Engineer: What surface does this nanobody cover on its target, an Arm DNA-binding domain-containing protein from Pseudomonadota?

Analyst: Mostly strands and adjoining loops, rich in arginine and lysine. Structures and binding outcomes here come from prediction, not experiment.

Engineer: The target is MSLTDTALKALKPKDASYIVSDDRGLYIEVLPSGSIVWRYRYRLDGKREKLTLGKYPALTLKNARLKRDEAAHLVALGQSPAQKKQQEKVAGAEDATVADVQTRGDTWYE

The starting nanobody is QVQLQESGGGLVQAGGSLRLSCAASGRTFSIDSMGWFRQAPGKEREFVATIWLGDGYPYYTDSVKGRFTISRDNAKNTVYLQMNSLKPDDTAVYYCAAEKYFPDDDGSYDGYDYWGQGTQVTVSS

Folding the sequences together gives this model.
Amino acid sequence: MSLTDTALKALKPKDASYIVSDDRGLYIEVLPSGSIVWRYRYRLDGKREKLTLGKYPALTLKNARLKRDEAAHLVALGQSPAQKKQQEKVAGAEDATVADVQTRGDTWYE
Amino acid sequence: QVQLQESGGGLVQAGGSLRLSCAASGRTFSIDSMGWFRQAPGKEREFVATIWLGDGYPYYTDSVKGRFTISRDNAKNTVYLQMNSLKPDDTAVYYCAAEKYFPDDDGSYDGYDYWGQGTQVTVSS
């Protein structure tokens, strides 16, 4: 296992986003803002997909791994966890604001 | 900028083995994955294998599973494709390719940002 709770507590933001991998596609991204985001990377039908699982520390290492395994099960069945999450978000937007889903074009990754 | 340099191609008899290498240089900290595509004469370029540089998790097209192994050496910024049990159908120009990390939210991402020049692999019967 690549990550530990001790390593997570020691993370500091840098001028650009960086990642620290766990295992089997799970990783964190540390944003310049200091936000630490759990993500899962996988391929489905030849395309790379990415799924945001939640933010550390609210989503713990243990629970992030459980969510990664749940998403991986969908991928094994040929289903896109990212598309499923997006479809659920659109359905929920009929009753609420969509402030937590924004298009963002930033120059940081260029 | 990222530059990709392939090596290891050549001529081999059916049943033989080759190991391709791809060394990345430049702004390599921004690279999310590296992998291999191939293009045989008269055919479209096809995905062969890719590896997540962060944890080494590999993906393969079905026709190469069990025969090809992708691996990485992060200290050298290099990925390898070990090709065993080669068949004439594996004859192609093999291209190294790399994907940048994108900080955007969830989604599907197509396209590779950086490409090598290609190396010829020829498998004679």

Numbering is sequential along each chain, with no antibody scheme. Substitutions are the binder's, and their contact partners the target's. Each candidate faces the baseline, the best design so far.

Asp32 in CDR1 forms salt bridges with Arg41 and Arg48. True or false: D32L should bind about as well as the baseline?

Analyst: False; predicted binding is worse. No reliable pose emerges, probably because leucine cannot balance those arginines.

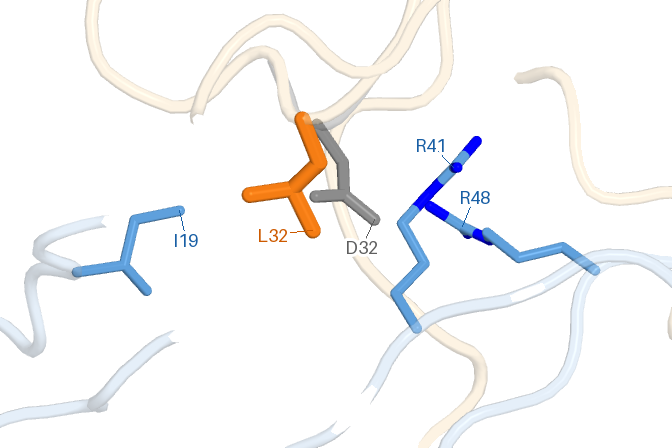
D32L overlaid on the earlier pose near Ile19, Arg41 and Arg48, with the old side chain gray, the new orange and target residues blue. Dashes in these pictures mark polar contacts in a single prediction; the description keeps to bonds found in a majority of the models.

Engineer: Lys100 in CDR3 hydrogen-bonds to Arg48 through its backbone. What's the likely effect of K100M?

Analyst: Likely no real change, so the baseline stays. Methionine keeps that bond, which needs no particular side chain.

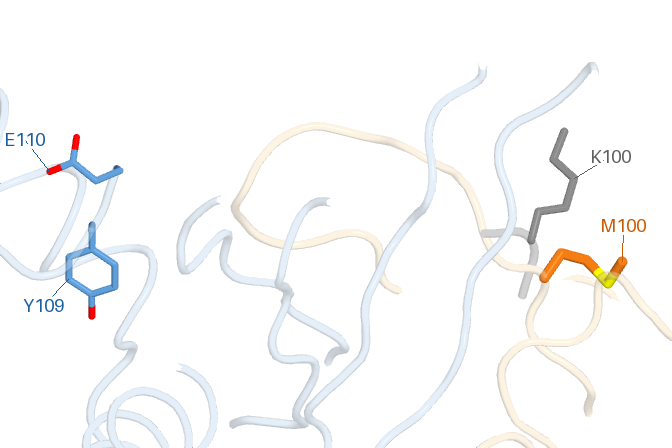
K100M with the target's Tyr109 and Glu110.

Engineer: Tyr59 in CDR2 rests against Tyr42 and Arg43. Does Y59W enhance predicted affinity?

Analyst: No, it diminishes it. The docking becomes uncertain; the larger ring may crowd this spot.

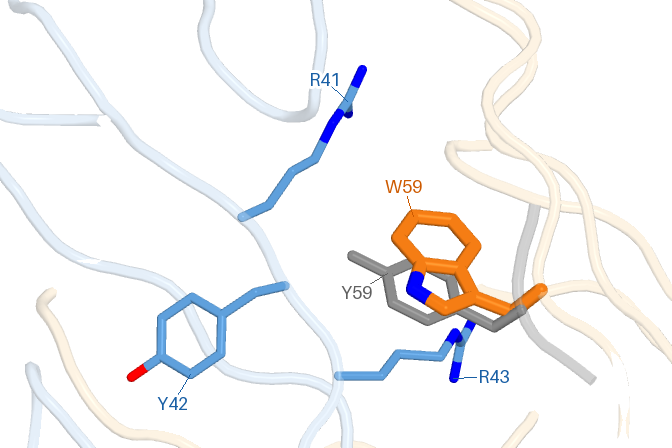
Y59W with target residues Arg41, Tyr42 and Arg43.

Engineer: The binder's Tyr109, in CDR3, lies against Lys50 and shares a backbone hydrogen bond with Arg48. Is it true that Y109R should bind about equally well?

Analyst: False; it is predicted to bind better and becomes the baseline. The backbone bond survives, though arginine puts a like charge near Arg48. The binder's Ser33 and Trp52 gain contacts with Arg43, so the benefit may be indirect.

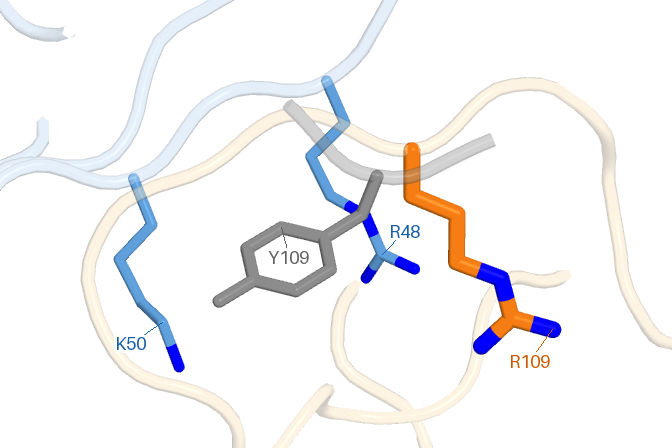
Y109R with target residues Arg48 and Lys50.

Engineer: Tyr57 in CDR2 leans on Arg24. What would Y57P likely do?

Analyst: Likely cause a large loss in binding. The model cannot place the binder with confidence. Proline removes the aromatic surface and may distort the loop.

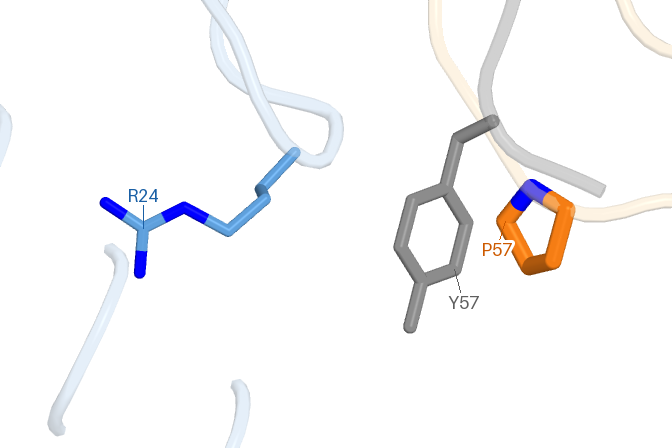
Y57P with the target's Arg24.

Engineer: Phe102 in CDR3 makes a backbone hydrogen bond to Lys50. Is affinity expected to rise with F102S?

Analyst: No, to fall, and the pose is unresolved. Serine could make the same bond, so perhaps a ring helps support the loop.

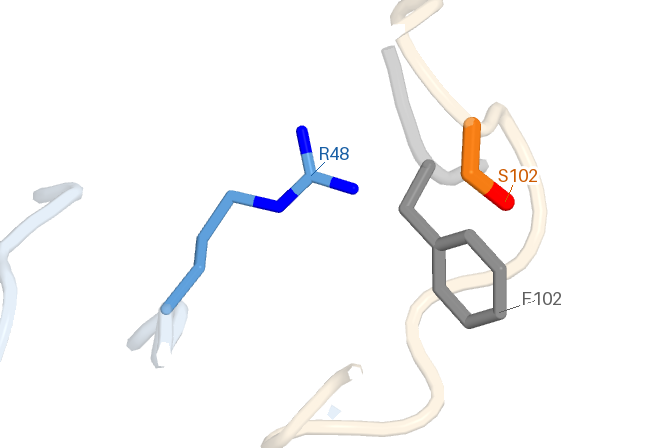
F102S with the target's Arg48.

Engineer: In CDR3, Tyr101 touches Ile19 and hydrogen-bonds to Tyr27 and Glu29. Asp106 contacts Leu51, hydrogen-bonds to Thr52 and pairs with Lys85, while Tyr112 hydrogen-bonds to Arg43. Together, Y101E, D106W and Y112Q should match the baseline: true or false?

Analyst: False; computed binding is far worse, with no dependable pose. Glutamate near Glu29 could be repulsive, but no single substitution can be blamed.

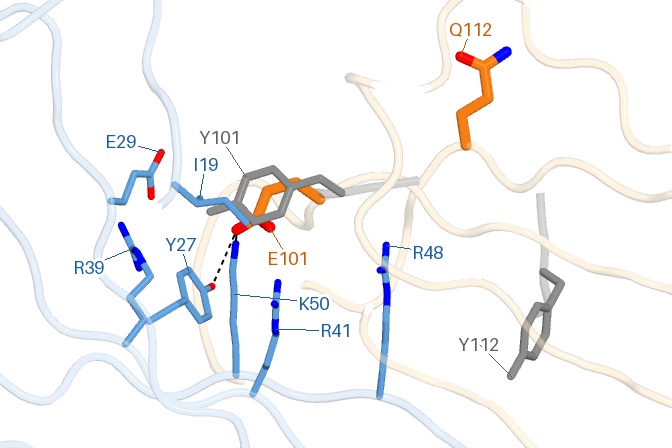
Y101E and Y112Q with target residues including Ile19, Tyr27 and Glu29.

Engineer: Thr50 in CDR2 sits against Arg43. What's the likely effect of T50S?

Analyst: Likely a gain in binding, and it is carried forward. Serine keeps the contact and adds a hydrogen bond to Arg43. Losing the methyl may let the hydroxyl orient better.

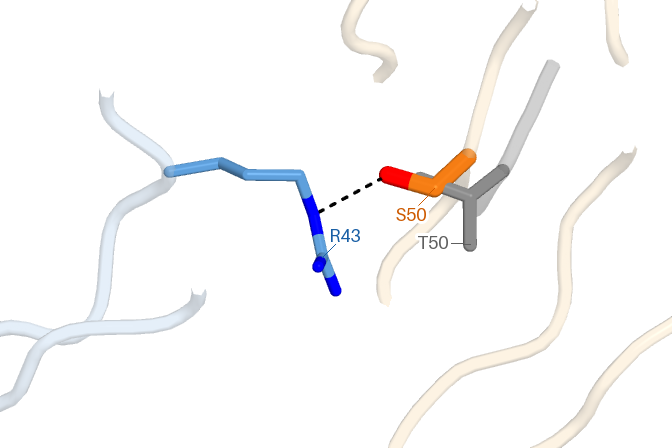
T50S with the target's Arg43.

Engineer: Gly54 in CDR2 only grazes Ser21 and Arg41. Does G54S improve predicted affinity?

Analyst: No, it drops sharply. Serine hydrogen-bonds to both residues, so the contacts don't explain the loss. The loop may need glycine's small size or backbone freedom.

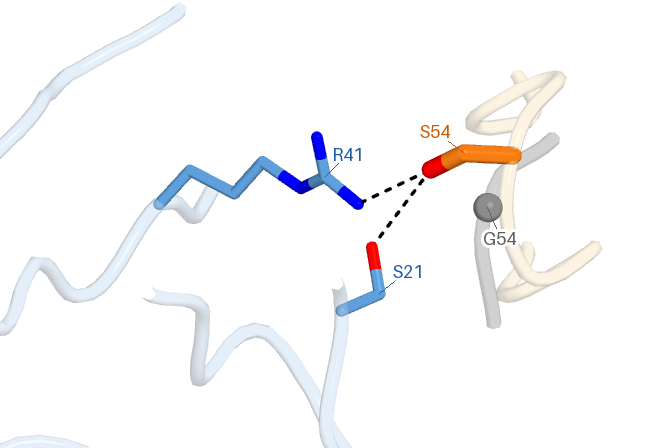
G54S with target residues Ser21 and Arg41.

Engineer: Glu99 in CDR3 forms salt bridges with Arg43 and Arg48. Would you call E99W an even match for the baseline?

Analyst: No, it is predicted to bind far worse, and no convincing complex forms. Tryptophan presumably leaves those charges unpaired while adding bulk.

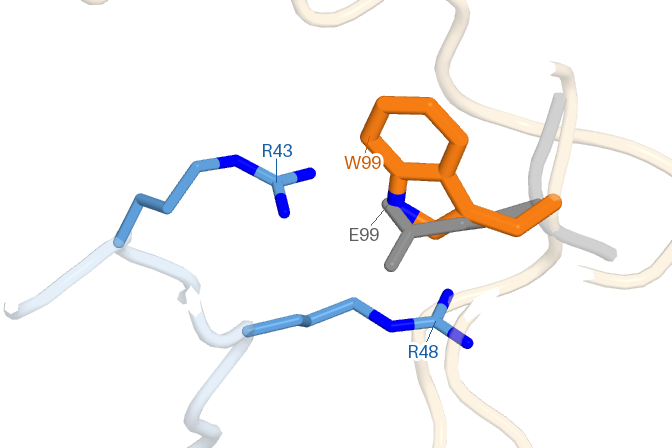
E99W overlaid on the earlier pose near the target's Arg43 and Arg48.

Engineer: In this baseline, Phe102 lies against Arg48 as well as bonding to Lys50. What should we expect from F102H?

Analyst: A likely gain, making it the new baseline. Histidine keeps the backbone bond but leaves Arg48, which trades its salt bridge with the binder's Asp32 for one with Asp105 and bonds to the binder's Gly107 backbone. A smaller, polar ring may support the loop while letting it resettle.

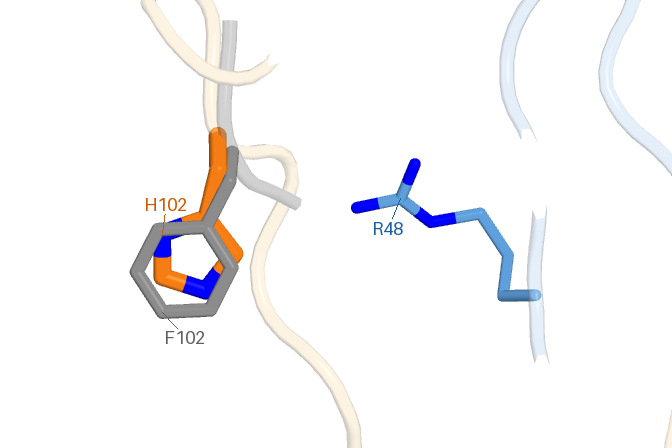
F102H with the target's Arg48.

Engineer: The binder's Asp106 now only brushes Arg39, Lys50 and Thr52. Does D106H enhance modelled affinity?

Analyst: Yes, and it joins the baseline. Histidine makes no consistent contact with the target, so the contacts leave this gain unexplained.

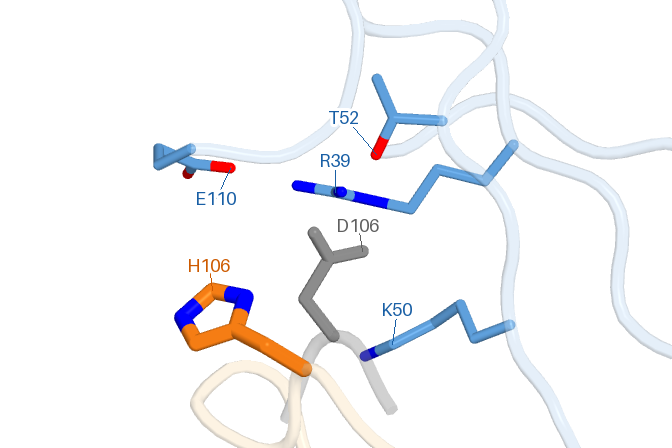
D106H with the target's Arg39, Lys50, Thr52 and Glu110.

Engineer: Ser50 touches and hydrogen-bonds to Arg43. True or false: S50D should bind about as well?

Analyst: False; predicted binding is far worse. Aspartate forms salt bridges with Arg41 and Arg43, but the binder's Asp32 loses its packing on Arg41, and Trp52 its packing on Arg43. A charge here may disturb neighboring contacts or be costly to bury.

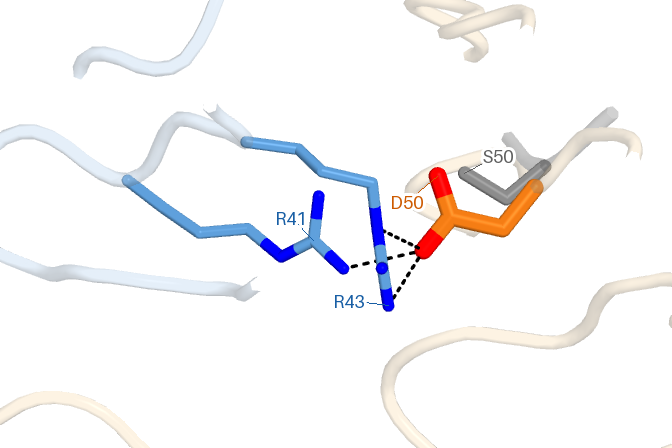
S50D with target residues Arg41 and Arg43.

Engineer: Trp52 in CDR2 spans Arg41, Tyr42, Arg43 and Arg48. What's the likely effect of W52Q?

Analyst: Likely a large loss, with the binder's placement in doubt. Glutamine probably cannot replace the broad aromatic face, which suits arginine's flat, charged tip.

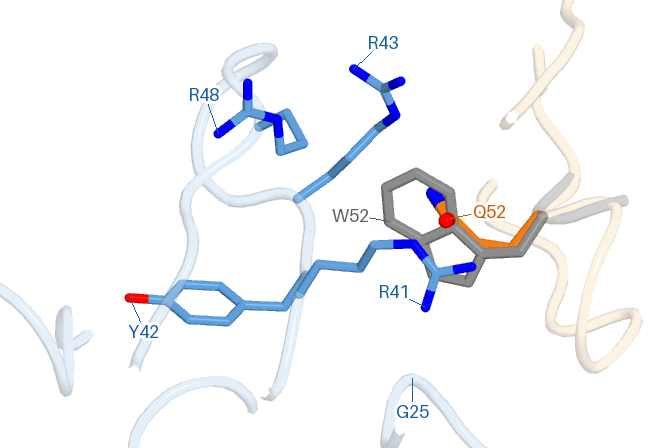
W52Q overlaid on the earlier pose near the target's Gly25, Arg41, Tyr42, Arg43 and Arg48.

Engineer: Tyr59 touches Tyr42 and Arg43, Ser108 in CDR3 meets Glu49, and Tyr112 packs against and hydrogen-bonds to Arg43. Do Y59A, S108A and Y112M together raise predicted affinity?

Analyst: Yes, and all three are kept. Ala59 still touches Arg43, Ala108 reaches Lys47 as well as Glu49, and Met112 only skims Arg43. The binder's Tyr57 gains a hydrogen bond to Tyr40, while its Ser33 loses one to Arg43. Less bulk may let CDR2 settle differently, but individual contributions cannot be separated.

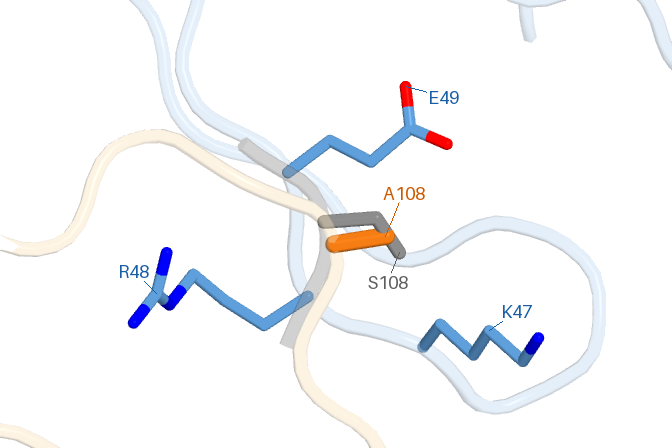
S108A with target residues Lys47, Arg48 and Glu49.

Engineer: Gly54 now lightly touches Met1 and Ser21. Should G54K bind about as well as the baseline?

Analyst: No, the prediction is far worse, without a trustworthy pose. As with serine, the loop may not accommodate a side chain here.

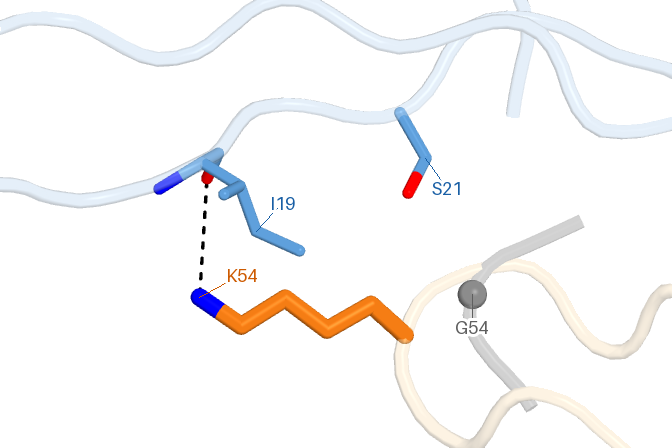
G54K with target residues Ile19 and Ser21.

Engineer: Which design is best overall?

Analyst: The one carrying T50S, Y59A, F102H, D106H, S108A, Y109R and Y112M. It is predicted to bind far better than the start, with a confidently modelled interface.

Its sequence is QVQLQESGGGLVQAGGSLRLSCAASGRTFSIDSMGWFRQAPGKEREFVASIWLGDGYPAYTDSVKGRFTISRDNAKNTVYLQMNSLKPDDTAVYYCAAEKYHPDDHGARDGMDYWGQGTQVTVSS

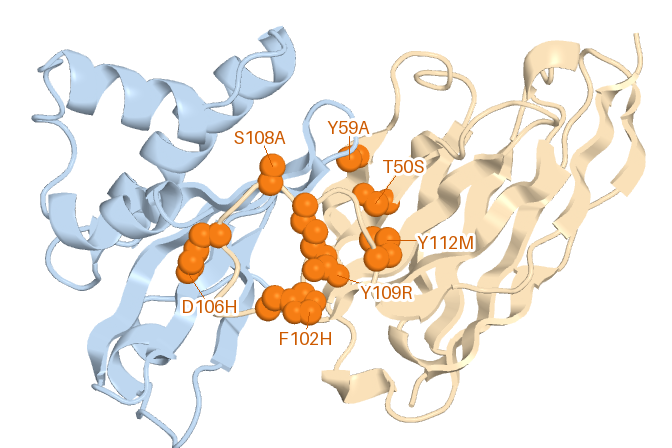
The final complex, with the target pale blue, the binder pale orange and the changed side chains as orange spheres.

Engineer: What does this target want from a binder?

Analyst: The predictions favor meeting its Arg41, Arg43 and Arg48 with acids at binder positions 32 and 99, tryptophan at 52 and a small, neutral hydroxyl at 50. They favor keeping Gly54, and Tyr57 against the target's Arg24. In CDR3, Tyr101 covers Ile19, Tyr27 and Glu29, though it is never changed alone, while the backbone bonds to Arg48 and Lys50. Histidine is preferred at 102 and 106, and arginine at 109.

They disfavor removing those acids or Trp52, and placing aspartate at 50, proline at 57, tryptophan at 59 or serine at 102. Even on this basic surface, an extra salt bridge or hydrogen bond can come with weaker predicted binding.